Mutational analysis of a nanobody designed against a bacterial acyltransferase

Target acyltransferase: MALLPLARLQCALAGVAWGKGWLFYGLPILQRHRASTMHFGAHLTLRSLAASNPLAPNHPVVLTTREAGAALSIGDHVGITGGAVVCAQRVSIGSRVMIGANSILCDTDFHPLDAAVRRERPLDAATAPVVIEDDVFIGMGCLILKGVTIGRGSVIGAGSVVTRDVPAGVIAAGSPARVIRAL

Starting nanobody: QVQLQESGGGLVQAGGSLRLSCTTSGLISSLDVLSWFRQAPGEEREFVGAIILSNGSTDYADSVKGRFTISRDNAKNTFYLQMNSLKTEDTAVYYCAAFEFDRGYYLPIFGYWGQGTQVTVSS

The predicted pose of the binder on its target:
């Protein structure tokens, strides 16, 4: 069951333009920084309720832009079940992308890696853009880390940790993910 | 506690105009959004439009955009839906609804609904 009337009001309040053909099963958590952008294409499907997918999200879909100038874009016909998209700099998701249950995309380390820097400036984290090209299928329980581009049409196996670019047209899996074969 | 009362419905010919009112009372300072919905017989309730109370920005369903306008009169605690160029497809019970949302996560805390007012557009 989609909650379109409340979802539309939620988006209006968050400053997210409502798109054609959206289906929200349960309400996501939207945390848009006031000086950032969230732009989503047509036919977005967000599954935030456990009953909305057999693999059940463990929490609502989280879409967050954390800093001034951050840009989160999603193309057309994208589906996301639970999990999170965390954008401190830039996250670009193309069209016809499927993001499996409880996967996380983040373009930031959240905190500095150097311990001395972390003590003095705990929020001064490295960031690098995440790009998910068209027709990518990300399996359940994946982590897509900063600076990664996943090429068109590729599949990321469930439970993978993607730390480096994945070429177009392949299956990659593992922690860290490696190319298994061409599609 | 917020109470909403719609008025102004009735019978109107296609191409005509009608203005609905939604009078609000109670603790209205906590509200974030006032919205209009409609429901035709045998159909689900659909979004018509909304006004964000903090800044006055509006949003409208594609089916009514350019024809319907939401406005407010703060002195009377009243919101209006001005409906122009009415079509037979606009025939429905119209509801005003008001909502308070959590500003951190934009999740609804409270929702309040009026009892509805019938609009019938004849050809």
């Amino acid at each position: 069951m989609a909650l379109l009337p409340l979802a539309r009001l939620q988006c209006a309040l968050a400053g997210v333009a409502w798109g054609k053909g959206w289906l929200f099963y349960g309400l996501p958590i939207l945390q848009r920084h006031r000086a950032s952008t969230m732009h989503f294409g047509a036919h977005l499907t967000l599954r935030s309720l456990a009953a909305s997918n057999p693999l059940a999200p463990n929490h609502p879909v989280v879409l967050t832009t954390r800093e001034a100038g951050a840009a989160l874009s999603i193309g057309d016909h994208v589906g996301i079940t639970g999990g999170a998209v965390v954008c401190a700099q830039r996250v670009s998701i193309g069209s016809r992308v499927m993001i499996g249950a409880n996967s996380i995309l983040c373009d930031t380390d959240f905190h500095p890696l150097d311990a001395a820097v972390r003590r003095e400036r705990p929020l001064d984290a490295a960031t690098a853009p995440v790009v998910i090209e068209d027709d990518v299928f990300i399996g359940m329980g994946c982590l897509i880390l900063k600076g990664v581009t996943i090429g068109r049409g590729s599949v990321i196996g469930a439970g993978s940790v993607v730390t480096r670019d994945v070429p177009a047209g392949v299956i990659a899996a593992g922690s860290p993910a490696r190319v298994i074969r061409a599609l | 506690q917020v109470q909403l009362q719609e008025s102004g419905g009735g019978l109107v010919q296609a191409g005509g105009s009608l203005r609905l009112s939604c009078t609000t009372s109670g603790l209205i300072s906590s509200l974030d959004v006032l919205s209009w919905f409609r429901q035709a017989p045998g159909e689900e309730r659909e979004f018509v439009g909304a006004i964000i109370l903090s800044n006055g920005s509006t949003d409208y369903a594609d089916s009514v955009k350019g024809r319907f306008t939401i406005s407010r009169d703060n002195a009377k605690n009243t919101f209006y839906l001005q409906m122009n160029s009415l079509k037979t497809e606009d025939t429905a019970v119209y509801y005003c609804a008001a909502f308070e949302f959590d500003r951190g996560y934009y999740l609804p805390i409270f929702g309040y609904w009026g009892q509805g007012t019938q609009v019938t557009v004849s050809s």

The site comprises a helical stretch of the target (Pro5, Leu6, Arg8, Leu9, Gln10, Ala12, Leu13 and Ala14), loop residues Leu27 and Pro28, and strand residues Ile29, Leu30 and Gln31. Both chains are numbered sequentially, without an antibody numbering scheme. All structures and binding changes come from a model's predictions of each interface, and none is measured. Each variant is compared with its parent, the best design up to that point.

The first variant combines Asp32Phe and Val33Ser in CDR1 with Tyr106Phe in CDR3. All three original residues touch target Leu13. Val33 also meets Leu9, while Tyr106 contacts Ala14 and makes a backbone hydrogen bond to Gln10. With these mutations, predicted binding is greatly impaired. No reliable pose emerges, and the loss cannot be assigned to one mutation.

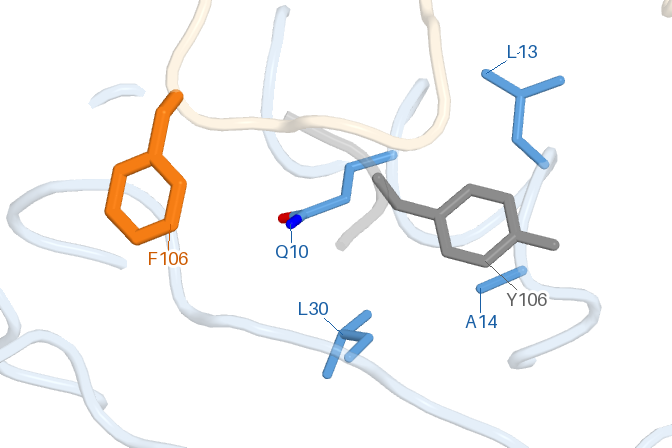
Tyr106Phe is overlaid on the parent's pose near target Gln10, Leu13 and Ala14, with the old side chain gray, the new one orange and the target blue. Dashes in these pictures mark polar contacts in a single prediction; the description keeps to bonds found in a majority of the models.

Ile52Leu changes a CDR2 residue lying against target Ala12 and Leu13, and Tyr106Ala accompanies it. The predicted advantage lies heavily with the parent. The variant's placement is uncertain, but alanine probably leaves Leu13 and Ala14 less well covered.

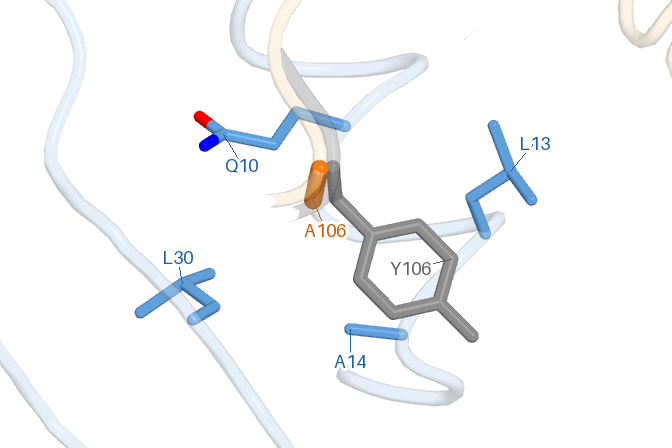
Tyr106Ala is shown with target Gln10, Leu13, Ala14 and Leu30.

Asp59Ile, Tyr105Lys and Leu107Thr are tested together. In CDR2, Asp59 forms a salt bridge with target Arg8; in CDR3, Tyr105 rests on Ile29 and Gln31, and Leu107 on Leu27. The modelled effect on binding is unfavorable. No pose is dependable, although losing the charge pair and reducing nonpolar surface could both contribute.

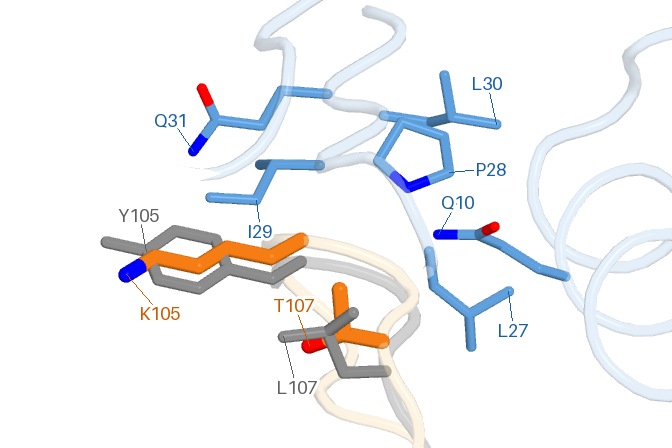
Tyr105Lys and Leu107Thr are shown with target Gln10 and Leu27 through Gln31.

Phe99Thr replaces a CDR3 ring that contacts target Leu6 and Leu9, while Tyr105Leu replaces the ring on the target strand. If both are introduced, binding is expected to fall sharply. The model cannot place this variant with confidence. Threonine may be too small and polar for the two target leucines.

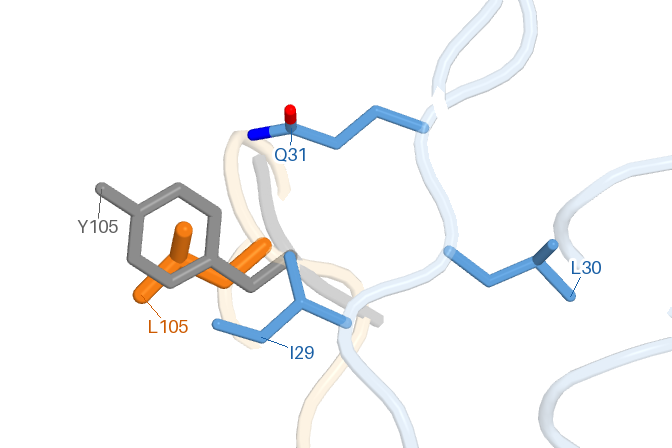
Tyr105Leu is shown beside target Ile29, Leu30 and Gln31.

Ser57Arg alters a CDR2 residue with no persistent target contact. Variant and parent are about tied in predicted binding. Arginine also finds no steady partner, which probably explains the tolerance, although binder Leu107 loses contact with target Leu27. The starting design remains the parent.

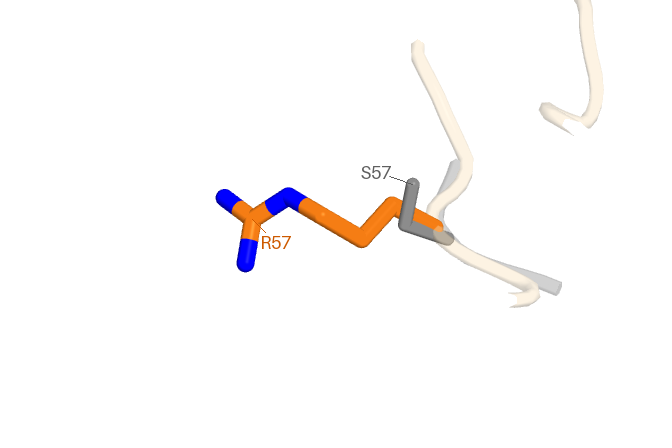
Ser57Arg is shown, with no target residue near enough to draw.

Phe101Leu shrinks a CDR3 residue touching target Leu9, Gln10 and Leu13, and Tyr106Lys changes its neighbor on that helix. The computed effect on binding is strongly unfavorable. No trustworthy pose results. A smaller side chain and a new charge may both suit this largely nonpolar surface poorly.

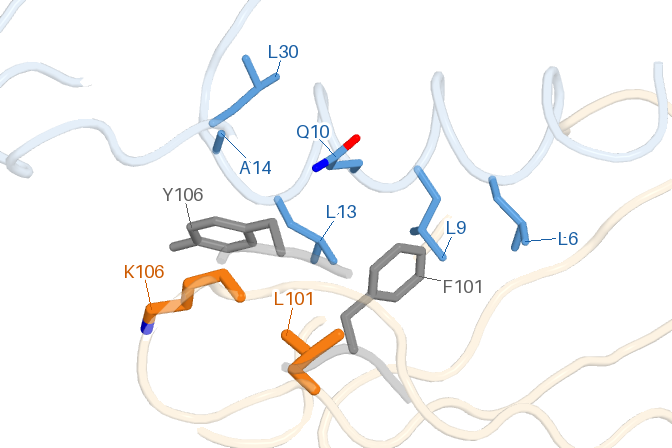
Phe101Leu and Tyr106Lys are shown with target Leu6, Leu9, Gln10, Leu13 and Ala14.

Pro108Gly removes the CDR3 proline that contacts target Leu6 and Leu27. With this single mutation, predicted binding is severely impaired. The pose becomes uncertain, plausibly because glycine gives up both the ring's packing and its restraint on the loop.

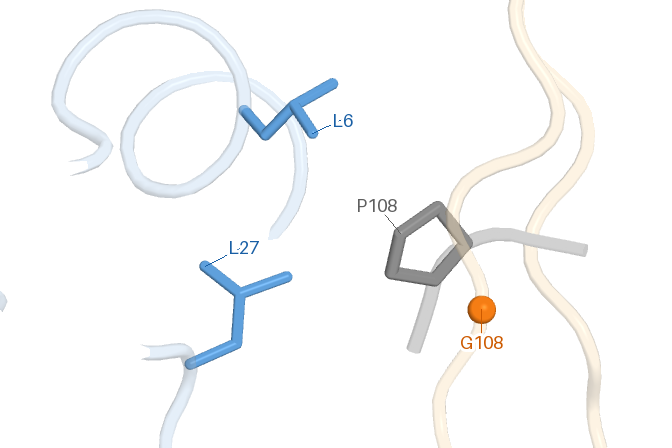
Pro108Gly is overlaid on the parent's pose beside target Leu6 and Leu27.

Tyr106Leu alone replaces the ring lying on target Leu13 and Ala14. The predicted advantage goes to the variant, which becomes the parent. Leucine keeps both contacts and the backbone hydrogen bond to Gln10, so the contacts do not explain the gain. A compact aliphatic group may simply fit better, and the earlier losses involving this position all included other mutations.

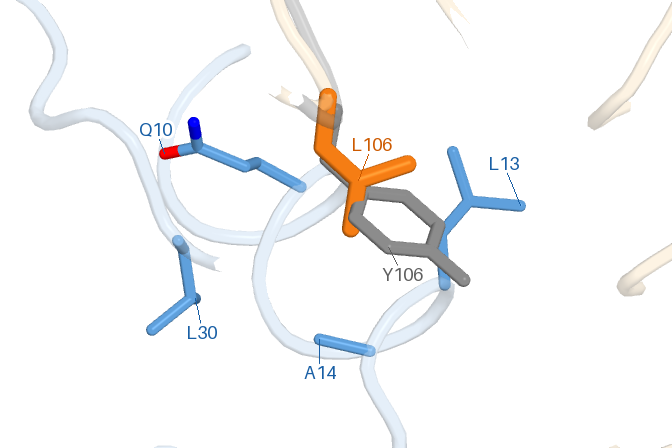
Tyr106Leu is shown with target Gln10, Leu13, Ala14 and Leu30.

Ser57Arg returns with Tyr105Asn and the CDR3 mutation Phe110Arg. Of the original residues, only Tyr105 steadily touches the target, now at Ile29. The modelled effect on binding is favorable, and all three mutations are carried forward. Asn105 keeps Ile29 and adds a backbone-to-backbone hydrogen bond with target Leu30. Neither arginine makes a steady contact, and binder Ser35 eases away from Leu9. The new bond to the strand is a plausible cause, but no variant isolates it.

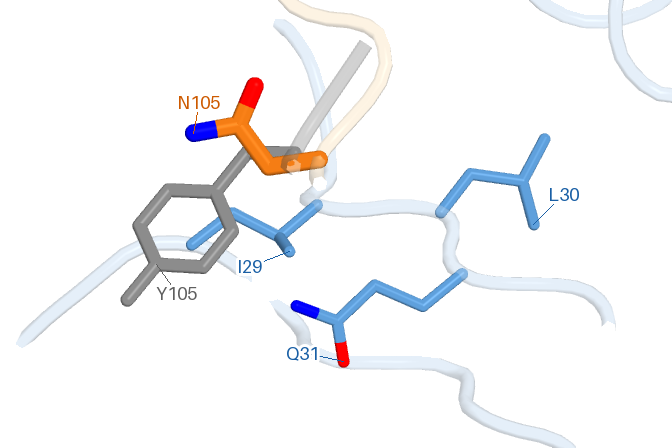
Tyr105Asn is shown beside target Ile29, Leu30 and Gln31.

Ser35Thr changes a CDR1 residue that only grazes target Leu9, and Leu106Pro changes the leucine on Leu13 and Ala14. If the pair is introduced, expected binding drops steeply. No reliable pose is found. Proline lacks a backbone NH and restricts the chain, so it may disrupt the bond to Gln10, though Thr35 could also contribute.

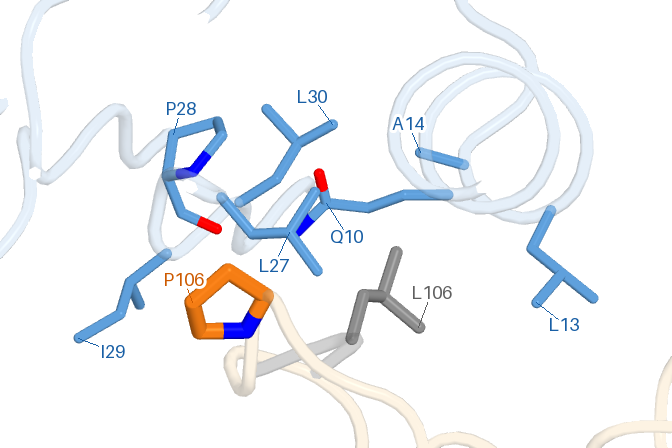
Leu106Pro is overlaid on the parent's pose near target Gln10, Leu13, Ala14 and Leu27 through Leu30.

Ile52Leu is combined with Asn105Val and Leu107Val. The parent residues contact target Ala12 and Leu13, Ile29 and Leu30, and Leu27, respectively. The prediction favors the parent by a wide margin. Leu52 keeps its contacts, but Val105 holds Ile29 without the Leu30 hydrogen bond, and Val107 leaves Leu27 and merely brushes Gln10 and Pro28. These CDR3 losses seem the likelier cause.

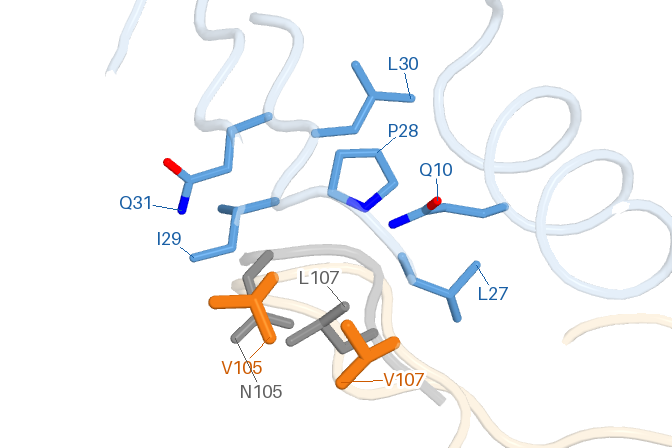
Asn105Val and Leu107Val are shown with target Gln10 and Leu27 through Gln31.

Gly104Arg adds a side chain where CDR3 lightly touches target Gln31. The computed effect on binding is roughly neutral, and the parent is retained. Arg104 makes a backbone hydrogen bond to Gln31, so an added bond does not necessarily bring a predicted gain.

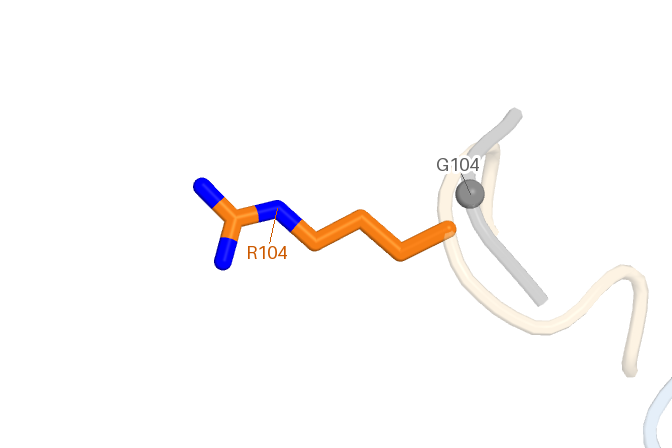
Gly104Arg is shown, with no target residue within drawing range.

Gly104Gln changes the same glycine, together with Leu53Phe at a CDR2 position lacking steady target contact. With both introduced, predicted binding improves, and this variant becomes the parent. Phe53 makes no steady contact, and Gln104 only skims target Leu30 and Gln31. Elsewhere, binder Asn105 gains a hydrogen bond to Gln31, Ser35 regains Leu9, and Leu107 loses Leu27. The benefit may be indirect and cannot be credited to either mutation alone.

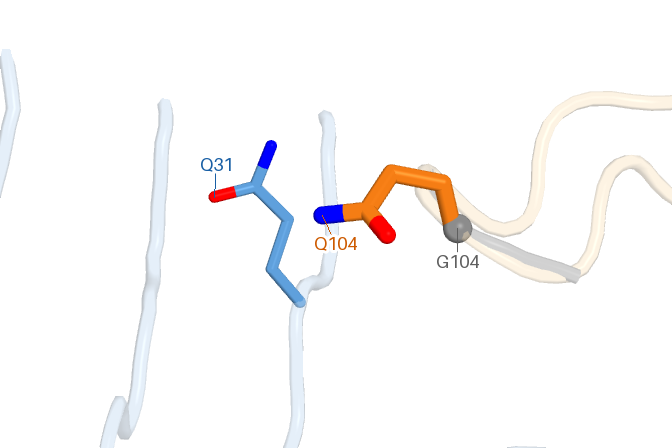
Gly104Gln is shown beside target Gln31.

Phe101Ile replaces the ring spanning target Leu9, Gln10 and Leu13. The predicted comparison goes decisively to the parent. Isoleucine reaches only Leu13, while binder Asp32 loses Leu13 and Ile52 loses Ala12. New contacts from binder Arg57 and Asp59 to Ala12, and from Leu107 to Leu27, do not compensate. The broad ring appears necessary to cover the helix, consistent with the earlier variant containing Phe101Leu.

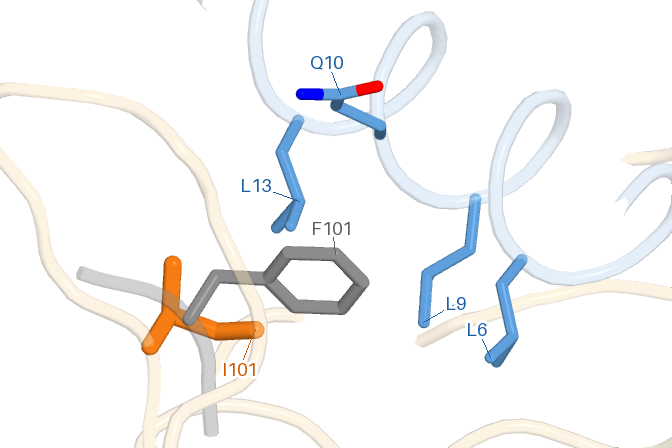
Phe101Ile is shown with target Leu6, Leu9, Gln10 and Leu13.

Ser35Phe, Arg57His and Asn105Leu are introduced together. Ser35 lies against target Leu9, Arg57 has no steady partner, and Asn105 touches Ile29 and hydrogen-bonds to Leu30 and Gln31. The modelled effect on binding is highly unfavorable. The pose is unresolved, but phenylalanine may crowd Leu9, and leucine cannot form side-chain hydrogen bonds with the strand.

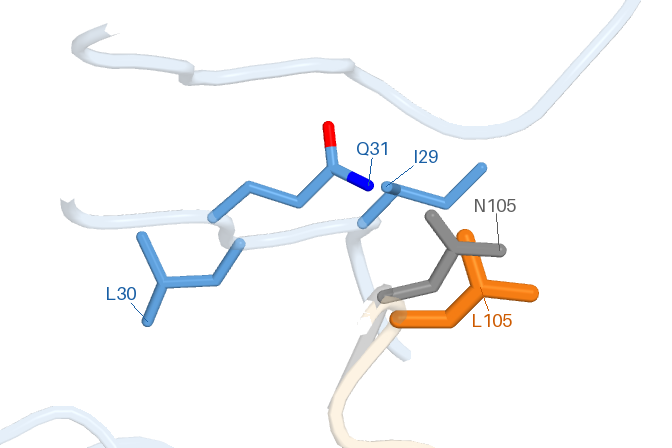
Asn105Leu is shown beside target Ile29, Leu30 and Gln31.

Arg57Ser restores the starting residue in place of an arginine without steady target contact. Binding is predicted to be essentially unchanged, so the parent keeps Arg57. Serine is likewise unengaged, suggesting that Ser57Arg contributed little to the earlier combined gain.

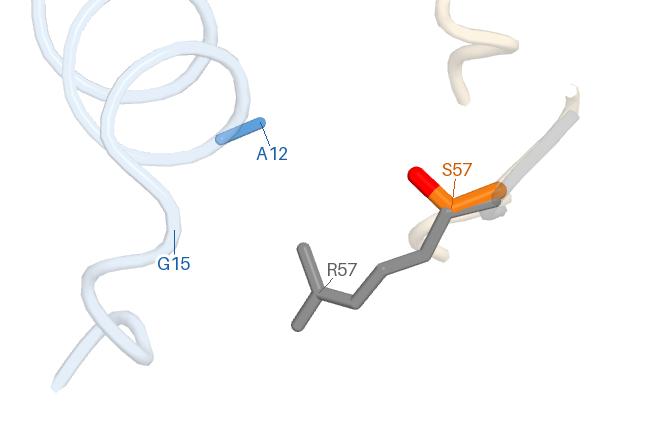
Arg57Ser is shown with target Ala12 and Gly15.

The best design carries Leu53Phe, Ser57Arg, Gly104Gln, Tyr105Asn, Tyr106Leu and Phe110Arg. It has a confidently modelled interface and is predicted to bind far better than the starting nanobody.

Final nanobody: QVQLQESGGGLVQAGGSLRLSCTTSGLISSLDVLSWFRQAPGEEREFVGAIIFSNGRTDYADSVKGRFTISRDNAKNTFYLQMNSLKTEDTAVYYCAAFEFDRQNLLPIRGYWGQGTQVTVSS

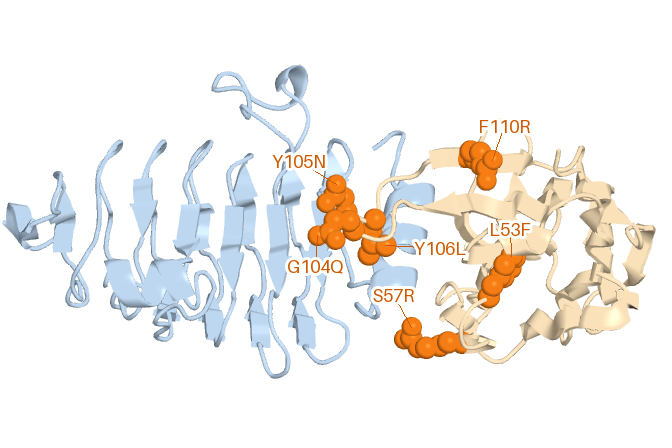
The final complex is shown with the target pale blue, the binder pale orange and the side chains that differ from the start as orange spheres.

For this target, the predictions favor close nonpolar coverage of the helix, especially Leu9 and Leu13. Binder Phe101 and Pro108 are each supported by a single mutation, and leucine is preferred to tyrosine at 106, where the final design also reaches target Leu30. Binder Val33, Ile52, Phe99 and framework Phe37 and Phe47 complete the packing, with Asp32 and a small Ser35 alongside. Binder Asp59 and the backbone bond involving Tyr60 hold target Arg8. At the strand, the favored arrangement has a small polar Asn105 bonding to target Leu30 and Gln31, with Leu107 against Ile29. Binder position 57 accepts serine or arginine, while the separate values of Phe53, Gln104 and Arg110 remain unknown.

The predictions argue most directly against isoleucine at binder position 101 and glycine at 108. On the weaker evidence of combined mutations, they also disfavor removing the charge at 59, enlarging 35, shrinking 99 or 107, placing aliphatic residues or lysine at 105, and placing alanine, lysine or proline at 106.